The target is nitrogen regulatory protein P-II from Pirellulaceae.

Target sequence: MFTTKNARRVTIVMDAALKGFMLEKLSELGVRSYSFMNCHGQGHHAVTGDLYNGDDLLRLEIVTTTEIGAKILDWIHAAQFAQLSQYALFAYADHVEVDERDQSFRAAQ

Starting nanobody, numbered sequentially rather than by an antibody scheme: QVQLVESGGGLVQAGGSLRLSCAASGFTRPPEVMYWYRQAPGKEREWVAAISRSEKLIEYADSVKGRFTISRDNAKNTVYLQMNSLKPEDTAVYYCYVVRGDEYWGQGTQVTVSA

The two are predicted to dock like this:
Amino acid sequence: MFTTKNARRVTIVMDAALKGFMLEKLSELGVRSYSFMNCHGQGHHAVTGDLYNGDDLLRLEIVTTTEIGAKILDWIHAAQFAQLSQYALFAYADHVEVDERDQSFRAAQ
Amino acid sequence: QVQLVESGGGLVQAGGSLRLSCAASGFTRPPEVMYWYRQAPGKEREWVAAISRSEKLIEYADSVKGRFTISRDNAKNTVYLQMNSLKPEDTAVYYCYVVRGDEYWGQGTQVTVSA
Repeated sequence: MFTTKNARRVTIVMDAALKGFMLEKLSELGVRSYSFMNCHGQGHHAVTGDLYNGDDLLRLEIVTTTEIGAKILDWIHAAQFAQLSQYALFAYADHVEVDERDQSFRAAQ
Repeated sequence: QVQLVESGGGLVQAGGSLRLSCAASGFTRPPEVMYWYRQAPGKEREWVAAISRSEKLIEYADSVKGRFTISRDNAKNTVYLQMNSLKPEDTAVYYCYVVRGDEYWGQGTQVTVSA
């Protein structure tokens, strides 16, 4: 049996064209570890309600601290109603347990 | 075939200006977001600026904000980087970058800023 600690898993699904900008913003918020995969999907834009379909979407997954997770969600929520309003973009988070010794998701120094 | 070609690099004294261009060709539709990155000797490649086709997304790295201006000509599929008030720390190879399914990088153009 190992001892766990609470962490936040943030998932971002977005237009692949945003990859460079998004990774830079995540770094500025203290993210240093992430994974991504190409994906397909359908949804509606948060601002317009217009349908989007895409073969060129990215799904980013970040395990990080609850503090950094909240900063990511706050920033994306603001940006999707501002400079990113024309793009497929949504994010959510859930609670996960990680090994208490795990150093892989600590904030960038 | 997809091609990104940068031009406009060179040697300039500190305080000077340069304008870089990157012509994109071979895309079936214009690139949605076009990026400039740079890589100084011995350092990791870093983001400099981004611009969307609609220009609703225009963003800069803090280190260049106020000195560099990104723009694009959608009719020519060309992105520009106007670099003013250049500093020696701006010395780098500058790369154009696009994501459309795959990632595409240009060959780069050298910018050298002498003291």

All structures and binding outcomes here are computational predictions, and none has been measured.

Problem: Up, down or flat: predicted binding after L57F?

Solution: Flat. The binder's Leu57, in CDR2, rests against the target's Phe21, Gln83 and Leu84, and phenylalanine reaches the same three residues. Nearby, the binder's Ser54 and Lys56 both lose contact with the target's Gln86. The larger ring seems to fit without adding anything overall, so the starting design remains the current lead.

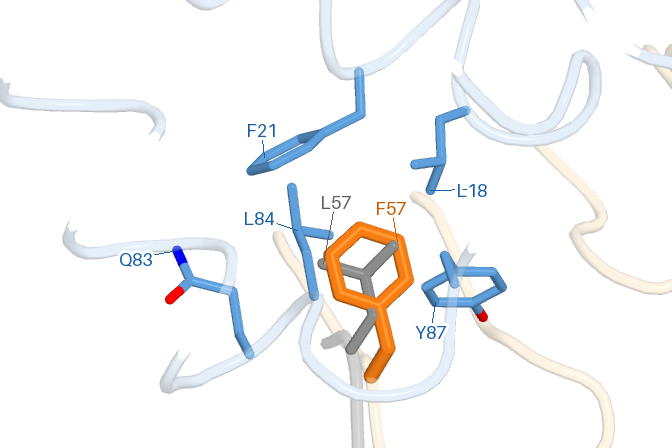
L57F beside the target's Phe21, Gln83 and Leu84, with the old side chain in gray, the new one in orange and target residues in blue. Here and below, any dashes link polar atoms that lie close in one sampled model; the description keeps to bonds found in a majority of the models.

Problem: Tell me if E103Q compromises predicted binding.

Solution: Yes, severely. The binder's Glu103, in CDR3, forms a salt bridge with the target's Lys19. Glutamine has nearly the same shape but no charge, and with it the nanobody can no longer be placed reliably on the target. This suggests that the negative charge itself matters. Glu103 stays.

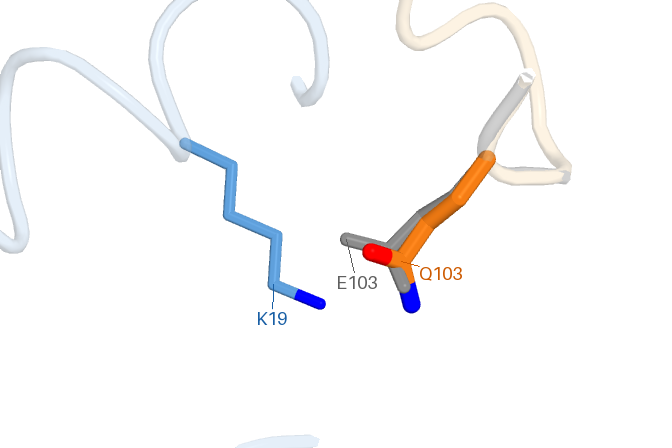
E103Q near the target's Lys19, with the variant laid onto the earlier design's pose.

Problem: Does G101R strengthen the binder's modelled hold on the target?

Solution: Yes, it does. The binder's Gly101, in CDR3, makes a backbone hydrogen bond to the target's Asp56. Arginine gives up that bond and only brushes the target's Asn38, His40 and Asp56, while the binder's Val99 shifts from the target's Ala16 to Ala17 and Lys19. A positive charge near an acidic loop may help, as may the resettling of CDR3, but such light contacts do not fully explain the gain. This variant becomes the current lead.

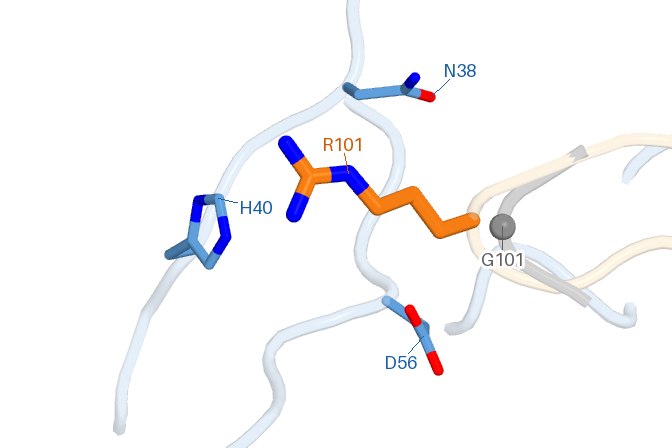
G101R with the target's Asn38, His40 and Asp56.

Problem: With Arg101 in place, is L57F likely to make the binder stickier?

Solution: No, predicted binding is about the same. In the current lead, the binder's Leu57 lies against the target's Phe21 and Leu84. Phenylalanine keeps both and also reaches the target's Tyr87. An aromatic neighbour is reasonable company for a ring, yet the added contact brings no clear benefit in this setting, and the change is not kept.

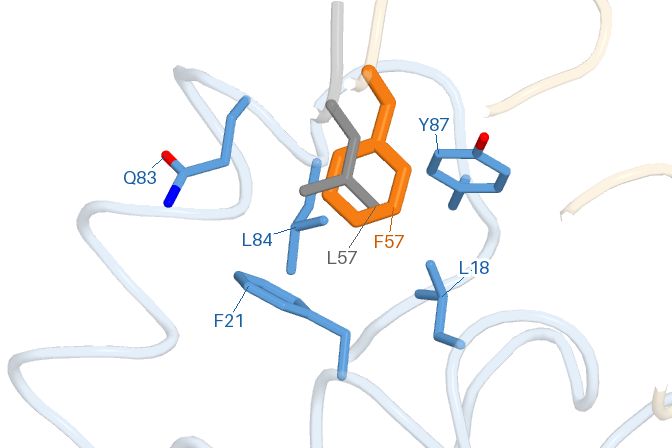
L57F among the target's Phe21, Leu84 and Tyr87.

Problem: Does predicted binding go up, go down or stay flat after V33I?

Solution: It stays flat. The binder's Val33, in CDR1, sits against the target's Ala17 and Tyr87. Isoleucine keeps the branched shape, and with one more carbon it also touches the target's Leu18. There appears to be room for a slightly larger nonpolar group, though filling it makes little difference alone. The current lead keeps valine.

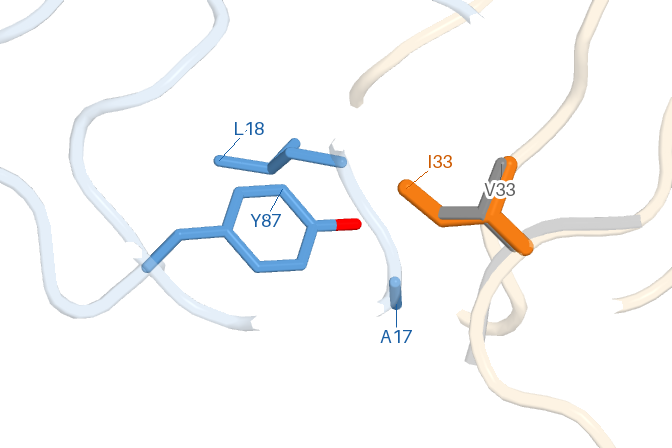
V33I with the target's Ala17, Leu18 and Tyr87.

Problem: Tell me whether V99L compromises binding in the model.

Solution: Yes, it is badly compromised. The binder's Val99, in CDR3, nestles against Ala17 and Lys19 on a target helix. With leucine, no dependable bound arrangement emerges. Leucine is also nonpolar but branches farther from the backbone, so its particular shape may be a poor match. Without a trustworthy structure the cause remains open, and the change is dropped.

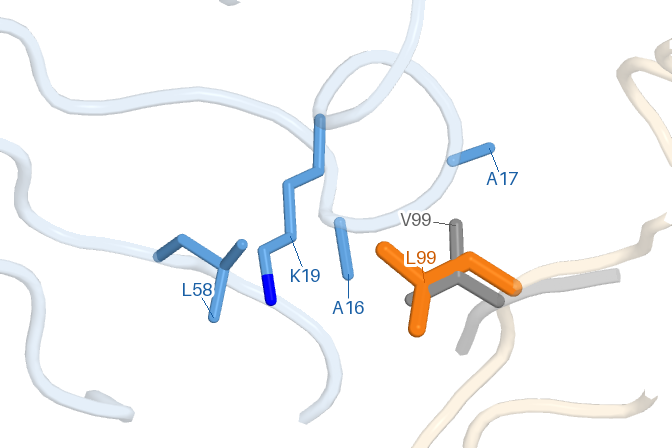
V99L near the target's Ala16, Ala17, Lys19 and Leu58.

Problem: Does V33M + Y35A + K56Q tighten the binder's predicted grip?

Solution: No, it becomes far weaker, and the model cannot settle on a complex. In the current lead, the binder's Val33 meets the target's Ala17 and Tyr87, and the binder's Lys56 leans on the target's Gln86. The binder's Tyr35, in CDR1, lies against the target's Gly20 and Phe21 and hydrogen-bonds to the backbone of Ala17, Gly20 and Phe21.

Alanine can supply neither the ring nor the hydroxyl, which makes Y35A a natural suspect. The three changes arrive together, however, so the blame cannot be assigned. None is kept.

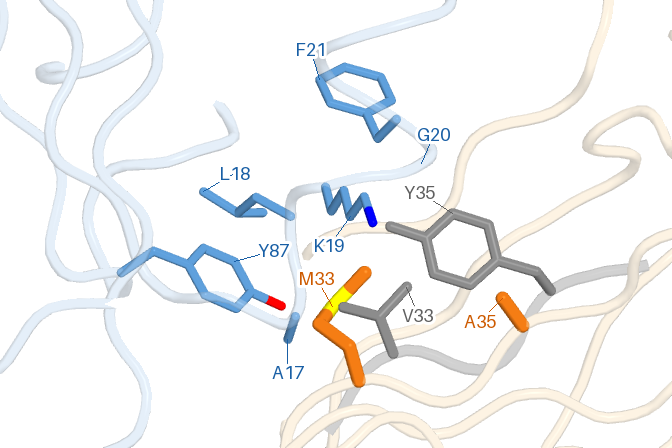
Y35A and V33M beside the target's Ala17, Gly20, Phe21 and Tyr87.

Problem: Is L57V expected to make the binder stickier toward the target?

Solution: No, it is expected to be much less sticky. The binder's Leu57 reaches the target's Phe21 and Leu84, whereas the shorter valine loses both and meets only Gln83. Being nonpolar is apparently not enough here: the side chain also needs the reach to cover this hydrophobic patch. Leu57 stays.

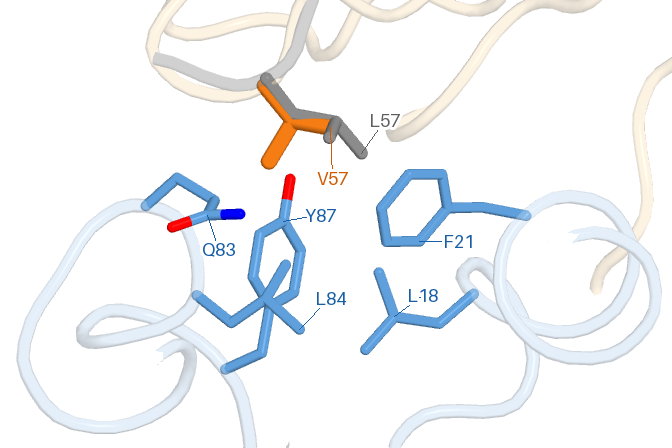
L57V with the target's Phe21, Gln83 and Leu84.

Problem: Up, down or flat: modelled binding after S52F + L57T + R100P?

Solution: Sharply down, with no credible placement on the target. In the current lead, the binder's Ser52, in CDR2, grazes the target's Tyr87, and the binder's Leu57 covers the target's Phe21 and Leu84. The binder's Arg100, in CDR3, lightly touches the target's Ala16 and Asp56.

Threonine is as short as valine and more polar, so it may fail for a similar reason. Phenylalanine could also crowd position 52, and proline could distort CDR3. This round cannot separate those possibilities, and all three changes are discarded.

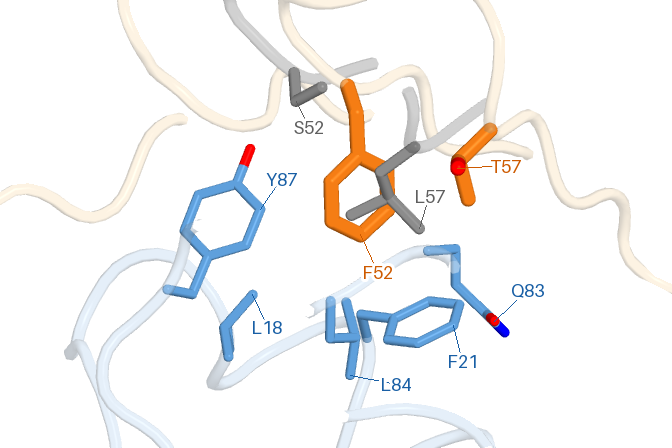
S52F and L57T near the target's Phe21, Leu84 and Tyr87.

Problem: Tell me if E103V harms predicted binding.

Solution: Yes, greatly. Valine cannot form the salt bridge that the binder's Glu103 makes with the target's Lys19, and the modelled complex becomes unreliable. A polar replacement and a nonpolar one have now both failed, which points to the charge they both remove. The current lead keeps its glutamate.

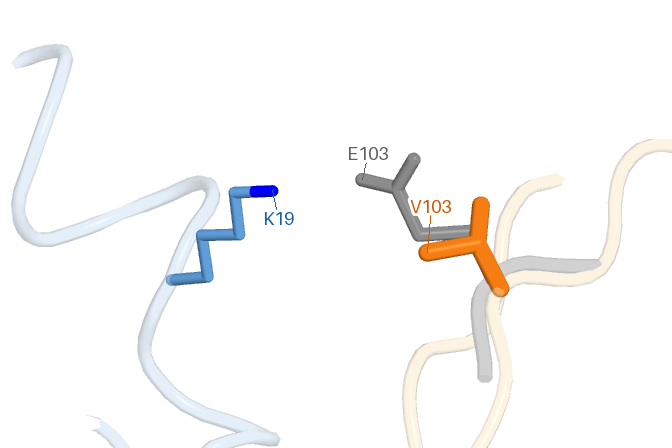
E103V near the target's Lys19, with the variant overlaid on the earlier design's pose.

Problem: Does V33I + S52G + V99Y strengthen how the binder is predicted to hold the target?

Solution: Yes, it does. The binder's Val99 touches the target's Ala17 and Lys19, while Tyr99 lies along Ala16, Lys19 and Leu58 and hydrogen-bonds to Asn38. The binder's Ile33 again adds the target's Leu18, and Gly52, like the serine before it, only skims the target's Tyr87. Elsewhere, the binder's Leu57 gains contact with Tyr87 and the backbone of its Arg101 bonds to the target's Asn38, although the binder's Glu32 loses a hydrogen bond to Tyr87.

Tyrosine is a plausible contributor, offering a flat face for packing and a polar tip. Its fit also suggests that leucine did not fail at position 99 from size alone. V33I was neutral by itself, but the other two changes have no separate test, so the credit belongs to the set. All three enter the current lead.

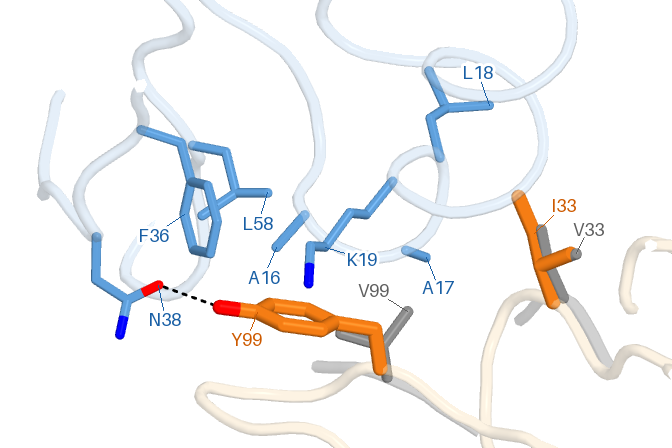
V99Y and V33I with the target's Ala16, Leu18, Lys19, Asn38 and Leu58.

Problem: Is Y35L + S54N + Y97I likely to make the binder stickier?

Solution: No, the prediction is far less sticky. The binder's Leu35 still touches the target's Phe21 but loses tyrosine's backbone hydrogen bonds and its packing against Gly20. In CDR2, Asn54 preserves serine's hydrogen bond to the target's Gln86. In CDR3, Ile97 loses tyrosine's faint contact with the target's Lys19 and Gly20.

The effects spread. The binder's Tyr99 trades the target's Ala16 and Asn38 for Gly20, and the binder's Leu57 leaves the target's Tyr87. New salt bridges, from the binder's Arg29 and Glu59 to the target's Asp56 and Lys25 respectively, do not make up the loss. Suspicion again falls on removing Tyr35, without proof, and the current lead stands.

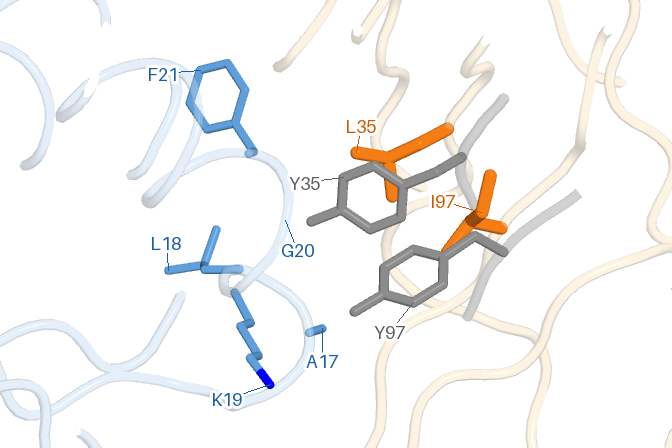
Y35L and Y97I beside the target's Ala17, Lys19, Gly20 and Phe21.

Problem: Is predicted binding up, down or flat after R100K?

Solution: Flat. In the current lead, the binder's Arg100 forms a salt bridge with the target's Asp56. Lysine makes only glancing contact there, but the binder's Arg101 now settles against Asp56. The retained positive charge and the help from next door may explain why little is lost. Arg100 stays.

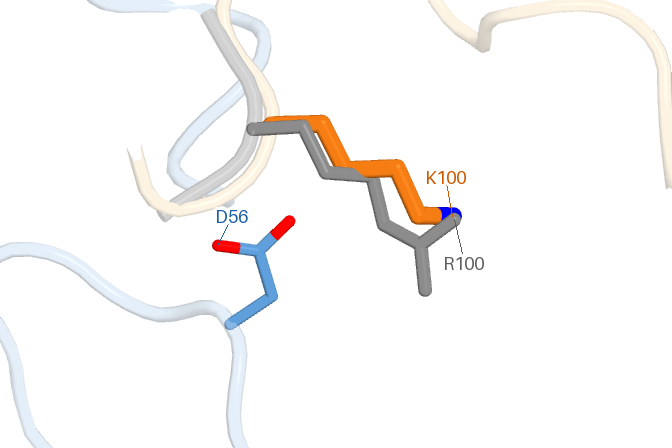
R100K with the target's Asp56.

Problem: Tell me if R29K + L57I + Y97F compromises modelled binding.

Solution: Yes, heavily, leaving no convincing bound structure. In the current lead, the binder's Arg29, in CDR1, has no lasting target contact, and its Tyr97 only brushes the target's Lys19 and Gly20. The binder's Leu57 is more involved, meeting the target's Phe21, Gln83, Leu84 and Tyr87.

Each change looks conservative. Isoleucine, though, branches next to the backbone like valine and threonine, so that shape may suit position 57 poorly. The lysine or the lost hydroxyl at position 97 could also be responsible. None is carried forward.

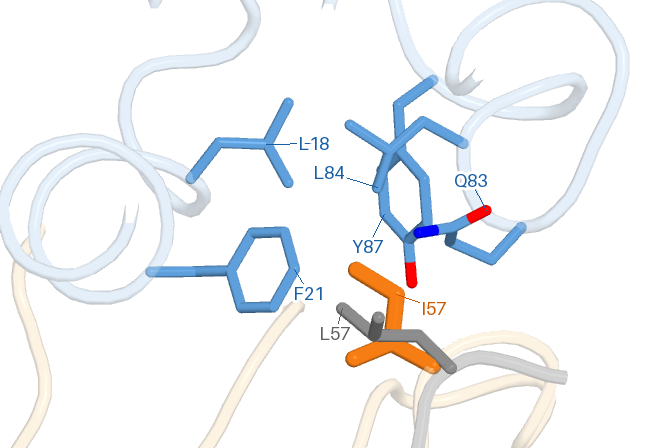
L57I among the target's Phe21, Gln83, Leu84 and Tyr87.

Problem: Does E59W strengthen the binder's computed hold on the target?

Solution: No, it weakens it. The binder's Glu59, in CDR2, rests against the target's Phe21. Tryptophan keeps that contact and adds the target's Leu84, and the binder's Arg101 gains a hydrogen bond to the backbone of the target's Asp55. However, the binder's framework residue Trp47 loses its contact with Phe21. The bulky new ring may be displacing a useful neighbour, and removing the charge could matter too. Glu59 stays.

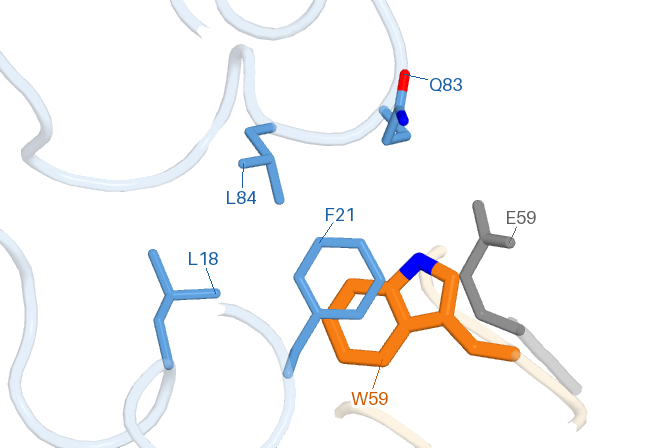
E59W beside the target's Phe21 and Leu84.

Problem: With Ile33, Gly52 and Tyr99 in place, is L57F likely to make the binder stickier?

Solution: Yes, it is predicted to be stickier. The binder's Leu57 touches the target's Phe21, Gln83, Leu84 and Tyr87, and phenylalanine keeps all but Gln83, concentrating on the hydrophobic and aromatic residues. These are the same partners it had when it made no difference alongside G101R, so the contacts alone do not explain the gain. Perhaps glycine at position 52 lets the ring sit better. The change is kept, and the lesson is that a neutral change can become useful when its surroundings change.

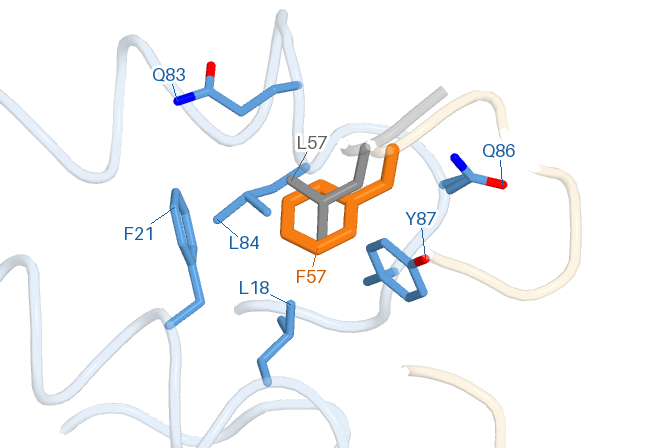
L57F with the target's Phe21, Gln83, Leu84 and Tyr87.

The best design overall carries V33I + S52G + L57F + V99Y + G101R. It has a confidently modelled interface and is predicted to bind far better than the starting nanobody.

Final sequence: QVQLVESGGGLVQAGGSLRLSCAASGFTRPPEIMYWYRQAPGKEREWVAAIGRSEKFIEYADSVKGRFTISRDNAKNTVYLQMNSLKPEDTAVYYCYVYRRDEYWGQGTQVTVSA

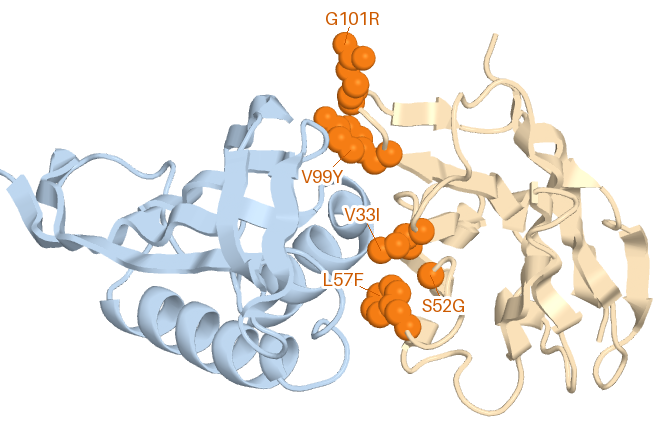
The whole final complex, with the target in pale blue, the binder in pale orange and the side chains that differ from the start as orange spheres.

For this target, the predictions favor a binder that covers the helix from Ala16 to Glu24 and the neighbouring Leu84 and Tyr87. The binder's Tyr35 supplies a ring and hydrogen bonds to that helix, while its Trp47, Phe57 and Glu59 gather around the target's Phe21. Position 57 does best with phenylalanine in the final setting and accepts leucine. The binder's Glu32 and Ile33 cover the target's Ala17 and Tyr87, with valine also serving at 33.

Around this core, the predictions favor matched charges and hydrogen bonds. The clearest need is an acidic residue at binder position 103 for the target's Lys19. The binder's Arg29 and Arg100 pair with the target's Asp56, though lysine is tolerated at 100. The binder's Tyr99 and the backbone of its Arg101 bond to the target's Asn38, and its Ser54 bonds to the target's Gln86.

The predictions argue against removing the charge at binder position 103, and against valine at 57, leucine at 99 or tryptophan at 59. Replacing Tyr35 or Tyr97, or putting threonine or isoleucine at 57, also looks risky, although those changes appear only in combinations.